# Mutating a nanobody against a Nocardioides Hpt domain

The nanobody in this study covered a largely helical surface of an Hpt domain-containing protein from Nocardioides, where hydrophobic side chains lay among charged and polar ones. All structures and binding changes here were computed, not observed in experiments.

Target sequence: MTAIPGGTSAVDTAVLDDLGRQLGAREEAEEILQMLLDSLEERLRALLQAERDGDAEVLRRVAHSLRSTSYQMGSVVLAGAAGRVEQGQADAESVLPVARAAEAEWRAWLAG

Starting nanobody, numbered sequentially: QVQLQESGGGLVQAGGSLRLSCAASGITISDKILAWYRQTPGKQRERIAIILPDGTTSYVDSVKGRFTISRDDAKNTMYLQMNSLIPEDTAVYYCNLLRMSGRTAEAFWGRGTQVTVSS

Computed backbone of the complex, before any changes:
Amino acid sequence: MTAIPGGTSAVDTAVLDDLGRQLGAREEAEEILQMLLDSLEERLRALLQAERDGDAEVLRRVAHSLRSTSYQMGSVVLAGAAGRVEQGQADAESVLPVARAAEAEWRAWLAG
Amino acid sequence: QVQLQESGGGLVQAGGSLRLSCAASGITISDKILAWYRQTPGKQRERIAIILPDGTTSYVDSVKGRFTISRDDAKNTMYLQMNSLIPEDTAVYYCNLLRMSGRTAEAFWGRGTQVTVSS
């Protein structure tokens, strides 16, 4: 899936709502999302470090994992950015602004 | 068709260990969120361990230090290593897989495997 430019939310919260329904409670989805948010900064640092080190295998692995988790939690936009890094089509730094936008939207969903 | 099959349950004395397996077919687990739940009669299912695609894990307090969730993507199988078992761990254990499908999340569940811990 491709990123939707301009004015588009970084997170599709309908995915998060539906995850709560599938698991039997919103709190289940909140806990999983909190795990993602708690590790996000570390994952972003690992991505940037792998690129600086020239370690293509680690770069692809971290980008792949970020893509997969982001997709599962409703951020096609962040998954897309991570996917381009995974495929060697973008620098790791390109993920940062998208990750910050998704983080803000994920935290807003947790608060509401 | 997606199927999840738990195995490895059984009767064990307190203090003992078991290793549960969850074999998946019809879906690849490597990019999925995976979890173990358990349920005792008359209670709601409880998620006790979860693993994200990036390898991040989380456990409920009652099993921390005793249970370890893991996966082998090449075998398309998730595991739960259960050590230092106590009678309170007696339950049916279910594996769970979450998949994004369009704009909806899908949860898949195994049929469950019984673990009985005798005092």
């Amino acid at each position: 899936m491709t990123a939707i430019p301009g004015g588009t939310s970084a997170v599709d919260t309908a995915v998060l709502d539906d995850l709560g329904r599938q698991l039997g409670a919103r709190e289940e989805a909140e806990e999983i999302l909190q795990m993602l948010l708690d590790s996000l900064e570390e994952r972003l640092r690992a991505l940037l470090q792998a690129e600086r080190d020239g370690d293509a295998e680690v770069l692809r692995r971290v980008a792949h994992s970020l893509r997969s988790t982001s997709y599962q939690m409703g951020s096609v936009v962040l998954a897309g950015a991570a996917g381009r890094v995974e495929q060697g089509q973008a620098d790791a730094e390109s993920v940062l602004p998208v990750a910050r936008a998704a983080e803000a939207e994920w935290r807003a969903w947790l608060a509401g | 068709q997606v199927q999840l099959q738990e195995s490895g349950g059984g009767l064990v004395q307190a203090g003992g260990s078991l290793r549960l397996s969850c074999a998946a077919s019809g879906i690849t687990i490597s990019d999925k969120i995976l979890a173990w739940y358990r349920q005792t009669p008359g209670k709601q299912r409880e998620r006790i361990a979860i693993i994200l695609p990036d390898g991040t894990t989380s456990y409920v307090d009652s099993v921390k230090g005793r249970f370890t969730i893991s996966r082998d993507d090449a075998k398309n199988t998730m595991y739960l290593q259960m050590n230092s078992l106590i009678p309170e761990d007696t339950a049916v254990y279910y594996c769970n897989l979450l998949r994004m499908s369009g704009r909806t999340a899908e949860a898949f569940w195994g049929r469950g495997t019984q673990v009985t811990v005798s005092s």

The binder's CDR2 loop lay against target Ile32, Met35 and Arg43, while CDR3 covered target Val15, Leu19 and Leu23. CDR1 reached target Gln72, and framework Arg47 formed salt bridges with target Glu28 and Glu31. This design served as the first running best.

## 1. Positions 50 and 54

According to the structural model, mutating isoleucine 50 to aspartate and aspartate 54 to leucine in CDR2 decreased binding. Asp50 kept contact with target Met35 but lost Ile32. Leu54 gave up a salt bridge to target Arg43 and leaned against Val62 and Ser65. A charge beside hydrophobic residues was a plausible cost, though neither mutation was tested alone.

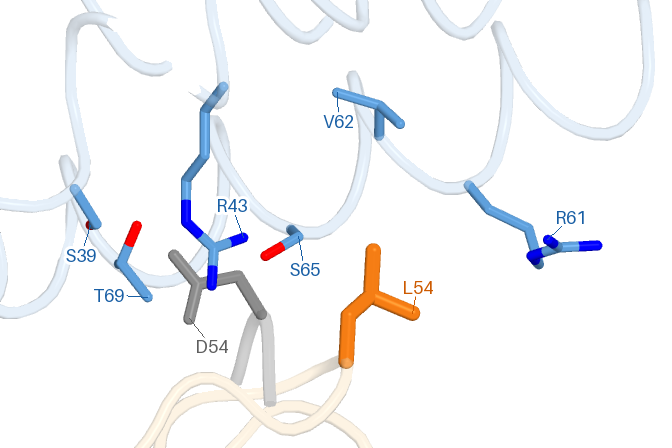
Aspartate 54 to leucine near target Arg43, Val62 and Ser65, with the old side chain gray, the new one orange and target residues blue. Only one of the repeated predictions is pictured each time, with dashes for its possible hydrogen bonds; only those that persist from model to model count as bonds in the text.

## 2. Positions 104 and 107

For predicted binding, threonine 104 to asparagine with alanine 107 to tyrosine, both in CDR3, was strongly detrimental. Position 104 still only grazed target Asp18. Tyr107 shifted contact from target Gln22 to Leu23, which binder Leu98 no longer reached, and binder Tyr37 lost its hydrogen bond to target Glu28. The large ring may have crowded the interface.

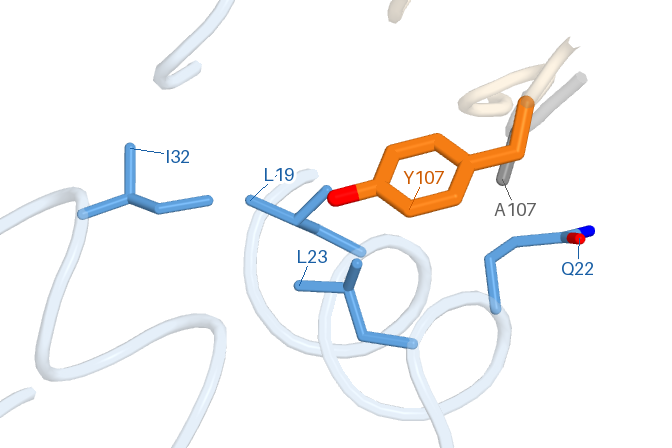
Alanine 107 to tyrosine beside target Gln22 and Leu23.

## 3. Positions 53 and 58

With proline 53 to alanine and serine 58 to phenylalanine in CDR2, predicted binding stayed near that of the running best. Ala53 lost proline's close fit against target Ser68 and Thr69, while Phe58 retained contact with target Met35. Binder Leu52 slipped off that methionine and binder Asp54 gained a hydrogen bond to target Ser65, so losses and gains may have balanced.

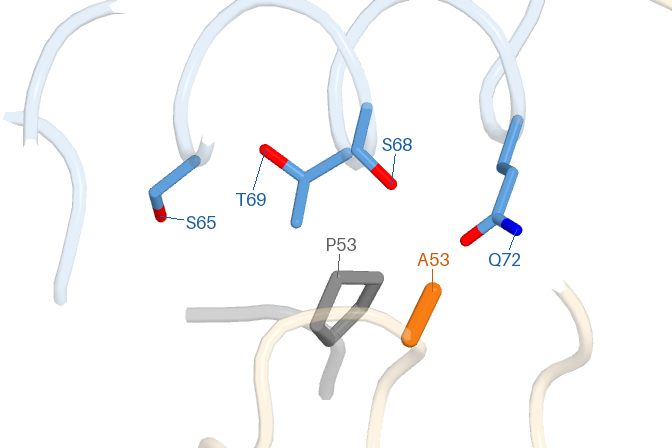
Proline 53 to alanine near target Ser68, Thr69 and Gln72.

## 4. Positions 31 and 52

Benchmarked against the running best, the variant with aspartate 31 to glycine and leucine 52 to asparagine ranked far lower for predicted binding. Gly31 in CDR1 preserved the backbone hydrogen bond to target Gln72. Asn52 in CDR2 left target Met35 and made only glancing contacts. A polar amide probably suited this hydrophobic spot poorly, although glycine's flexibility could also have contributed.

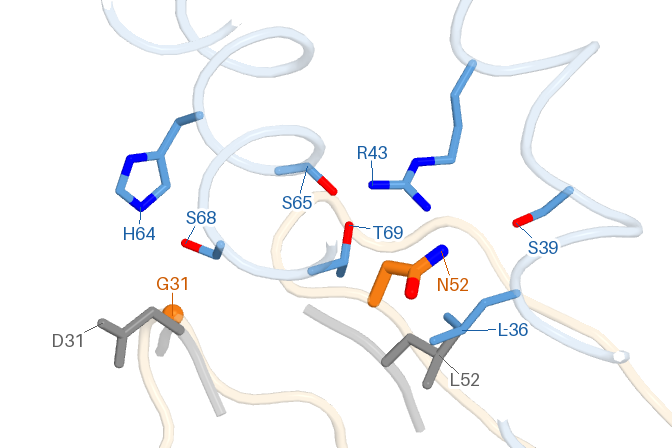
Leucine 52 to asparagine and aspartate 31 to glycine, with target Leu36, Ser39, Arg43 and Thr69.

## 5. Position 52

In the model, leucine 52 to methionine left binding essentially unaffected. Met52 held on to target Met35 and also reached Ile32. The extra contact brought no clear gain, suggesting that either hydrophobic side chain sufficed.

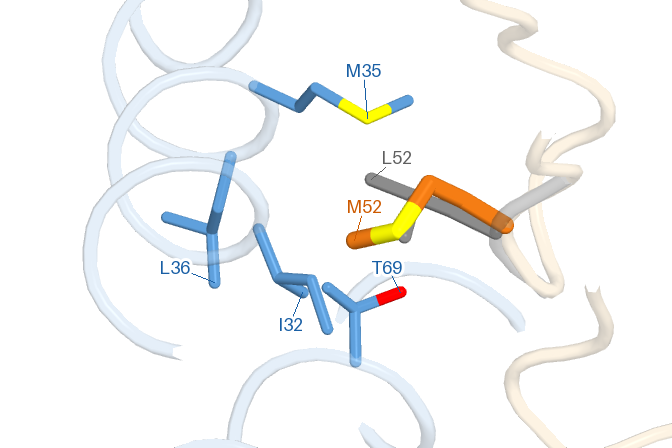
Leucine 52 to methionine beside target Ile32 and Met35.

## 6. Positions 96 and 98

Asparagine 96 to aspartate with leucine 98 to tyrosine, in CDR3, was predicted to be detrimental. Position 96 lost only a faint contact with target Leu23. Tyr98 kept target Leu19 but lost both Leu23 and a backbone hydrogen bond to Gln72. Leucine probably fitted here better than a rigid ring, though the new charge at 96 may also have mattered.

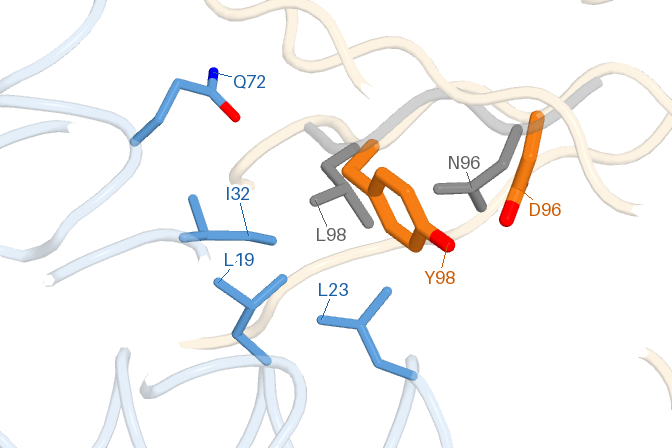
Leucine 98 to tyrosine and asparagine 96 to aspartate near target Leu19, Leu23 and Gln72.

## 7. Positions 33 and 107

Relative to the running best, modelled binding deteriorated with isoleucine 33 to valine and alanine 107 to proline. The shorter Val33 in CDR1 no longer reached target Gln72, whereas Pro107 still rested against target Gln22. Either the lost contact or proline's constraint on the backbone could have been responsible.

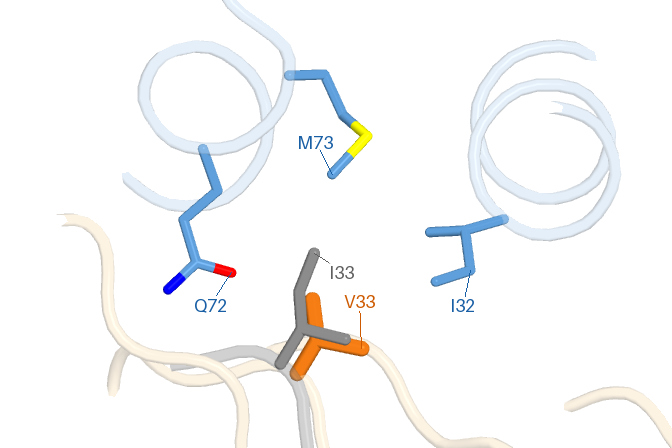
Isoleucine 33 to valine near target Ile32, Gln72 and Met73.

## 8. Positions 54 and 99

The variant with aspartate 54 to proline and arginine 99 to glutamine ranked about level with the running best for predicted binding. Pro54 kept contact with target Ser65 but lost the salt bridge to Arg43, which instead hydrogen-bonded to the backbone of binder Pro53. Position 99 in CDR3 lost a marginal contact with target Gln72. The salt bridge thus appeared dispensable, casting suspicion on Asp50 in variant 1.

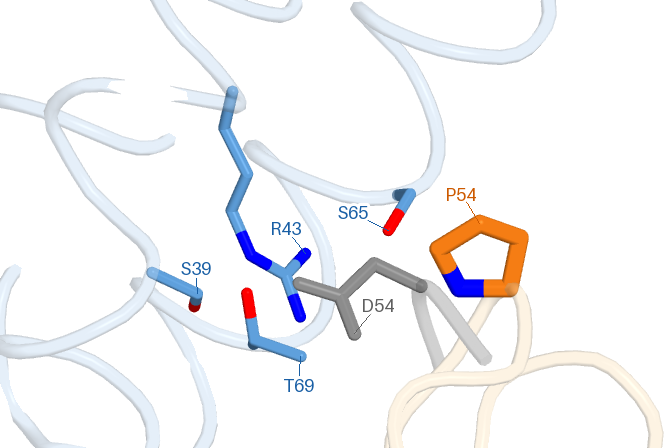
Aspartate 54 to proline near target Arg43 and Ser65.

## 9. Position 106

According to the model, glutamate 106 to serine made little difference to binding. Both side chains merely brushed target Gln22, so this CDR3 glutamate seemed to contribute little.

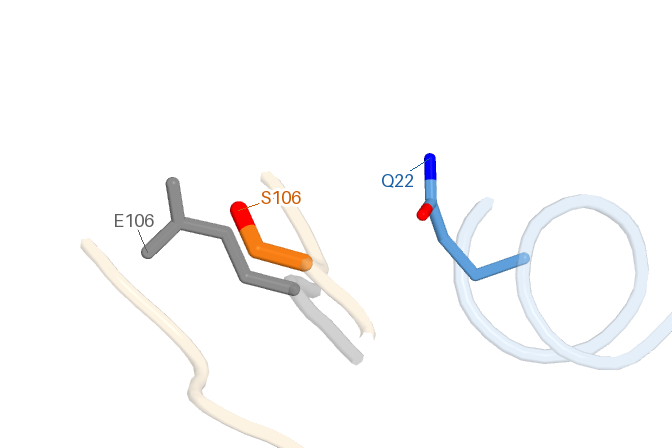
Glutamate 106 to serine beside target Gln22.

## 10. Positions 53 and 103

For predicted binding, proline 53 to aspartate with arginine 103 to histidine was beneficial, and this variant became the running best. Asp53 replaced nonpolar contact with a hydrogen bond to target Thr69. In CDR3, His103 exchanged a salt bridge to target Asp12 for a hydrogen bond, while Met100 moved from target Tyr71 to Leu19. A carboxylate pairs well with a threonine hydroxyl, but the gain could not be assigned to one mutation.

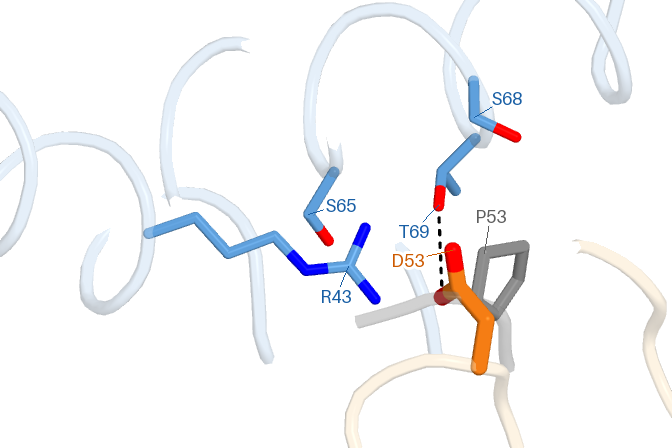
Proline 53 to aspartate near target Ser68 and Thr69.

## 11. Position 104

With threonine 104 to serine, computed binding persisted almost unchanged from the new running best. Both residues only skimmed target Val15 and Asp18, so the missing methyl group apparently had little to do.

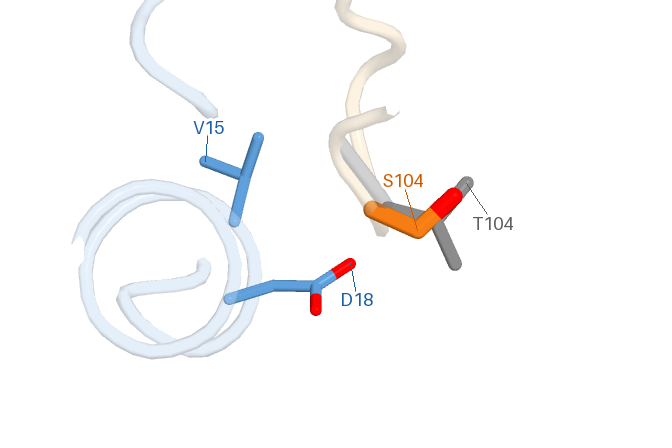
Threonine 104 to serine near target Val15 and Asp18.

## 12. Positions 50 and 58

Against the running best, the variant with isoleucine 50 to tyrosine and serine 58 to valine ranked lower for predicted binding. Tyr50 kept target Ile32 but lost Met35, which Val58 still touched. Binder Asp53 gained a hydrogen bond to target Ser68, while binder Ala105 lost one to target Asp18. As in variant 1, the replacement at 50 held only one of isoleucine's two partners, a possible cause of both setbacks.

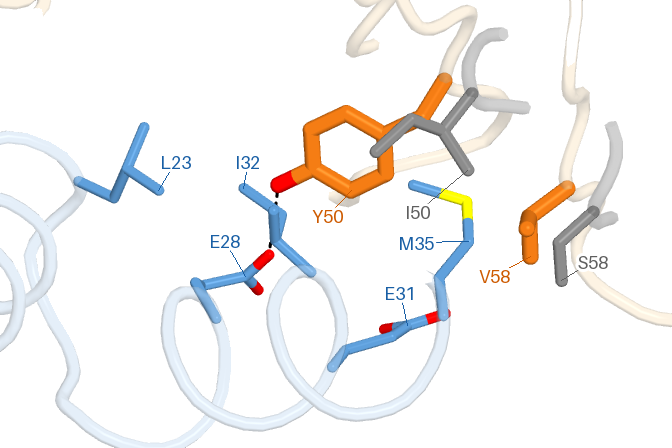
Isoleucine 50 to tyrosine and serine 58 to valine near target Ile32 and Met35.

## 13. Position 102

In the structural model, glycine 102 to arginine left binding much as it was. Gly102 in CDR3 had formed a backbone-to-backbone hydrogen bond with target Tyr71. Arg102 traded it for contact with target Tyr71 and Val76, apparently an even exchange.

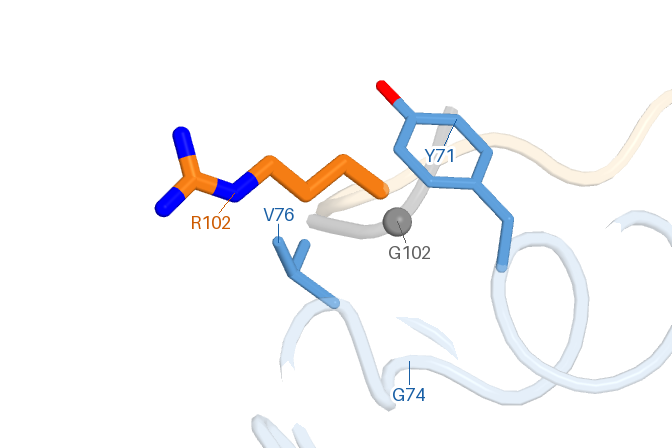
Glycine 102 to arginine beside target Tyr71 and Val76.

## 14. Position 102

Glycine 102 to proline was predicted to be beneficial, and it was carried into the running best. Pro102 likewise traded the hydrogen bond for contact with target Tyr71 and Val76. Binder Arg47 also settled against target Ile32, and binder His103 against target Asp12. Since arginine had reached the same partners without benefit, proline's compact, loop-stiffening ring may have made the difference.

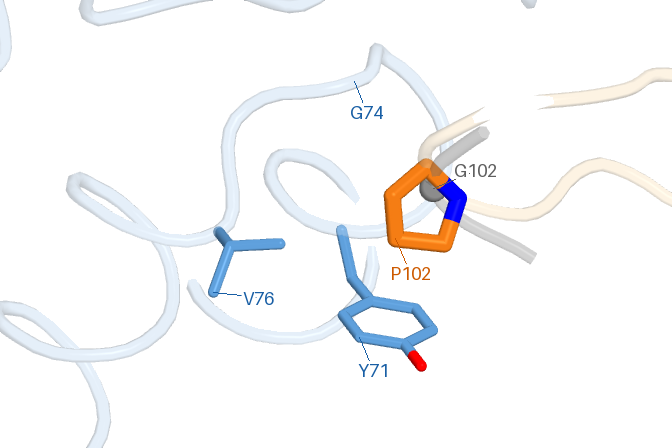
Glycine 102 to proline beside target Tyr71 and Val76.

## 15. Position 101

Relative to the running best, predicted binding deteriorated with serine 101 to isoleucine. Ser101 in CDR3 had lightly touched target Val15, Tyr71 and Gln72, and Ile101 grazed only Val15. Such faint contacts did not explain the decline.

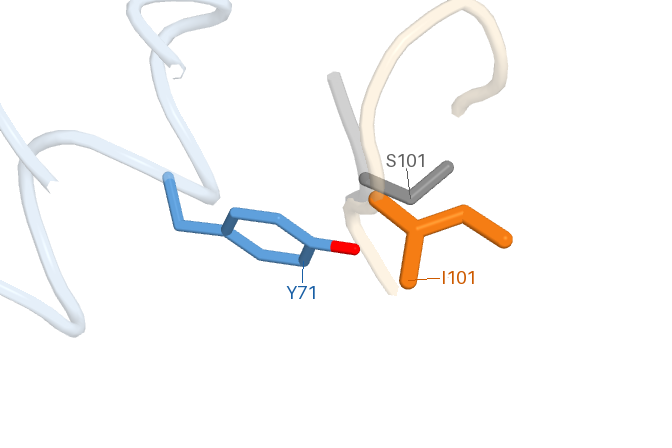
Serine 101 to isoleucine near target Tyr71.

## 16. Positions 58 and 106

The variant with serine 58 to tyrosine and glutamate 106 to arginine ranked higher for predicted binding and became the running best. Tyr58 lay against target Met35, as serine had, and Arg106 remained at the fringe of target Gln22. Binder Asp53 re-formed its hydrogen bond to target Thr69. An aromatic ring suits methionine, but Phe58 had brought no net gain in variant 3, so the charge reversal may have helped this acidic target accept the binder. The contacts left the cause unsettled.

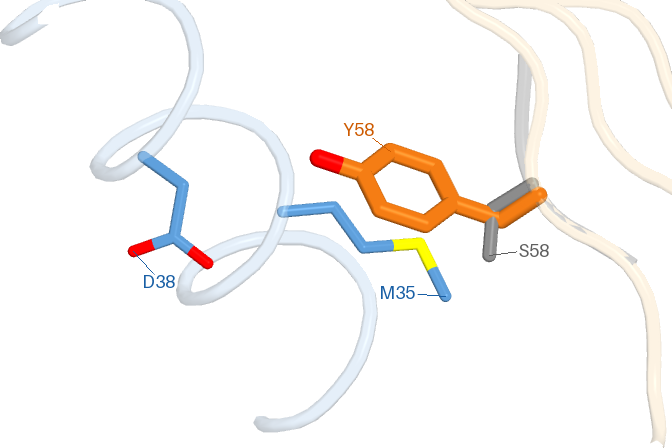
Serine 58 to tyrosine near target Met35 and Asp38.

## The final design

The overall best carried Asp53, Tyr58, Pro102, His103 and Arg106. Its predicted binding was far better than that of the starting nanobody, and its interface was modelled with confidence.

Final sequence: QVQLQESGGGLVQAGGSLRLSCAASGITISDKILAWYRQTPGKQRERIAIILDDGTTYYVDSVKGRFTISRDDAKNTMYLQMNSLIPEDTAVYYCNLLRMSPHTARAFWGRGTQVTVSS

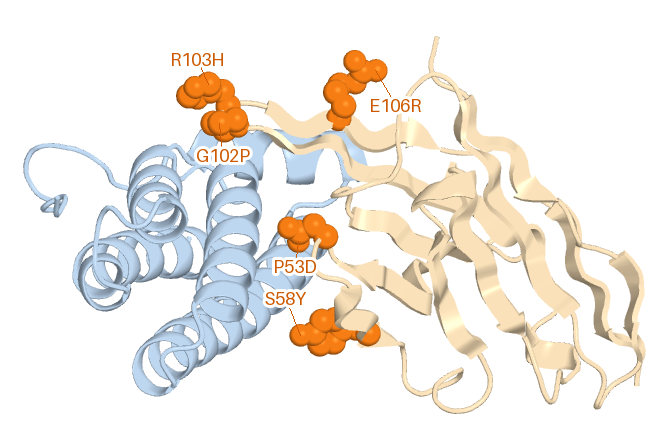
The final complex, with the target pale blue, the binder pale orange and side chains that differ from the start as orange spheres.

## What this target wants from a binder

The predictions favored hydrophobic side chains over two patches: binder Ile50 and leucine or methionine at 52 around target Ile32 and Met35, and binder Leu98 and Met100 across target Val15, Leu19 and Leu23. Binder Tyr37 and Arg47, never mutated, supplied polar partners for target Glu28 and Glu31.

The clearest single gain was binder Pro102 against target Tyr71 and Val76. Binder Asp53 and His103, hydrogen-bonding to target Thr69 and Asp12, were favored as a pair, as were binder Tyr58 and Arg106. Serine was tolerated at binder positions 104 and 106.

The predictions disfavored isoleucine at 101. With less certainty, because these mutations came in pairs, they also argued against aspartate or tyrosine at 50, asparagine at 52, valine at 33, tyrosine at 98, and tyrosine or proline in place of the small Ala107.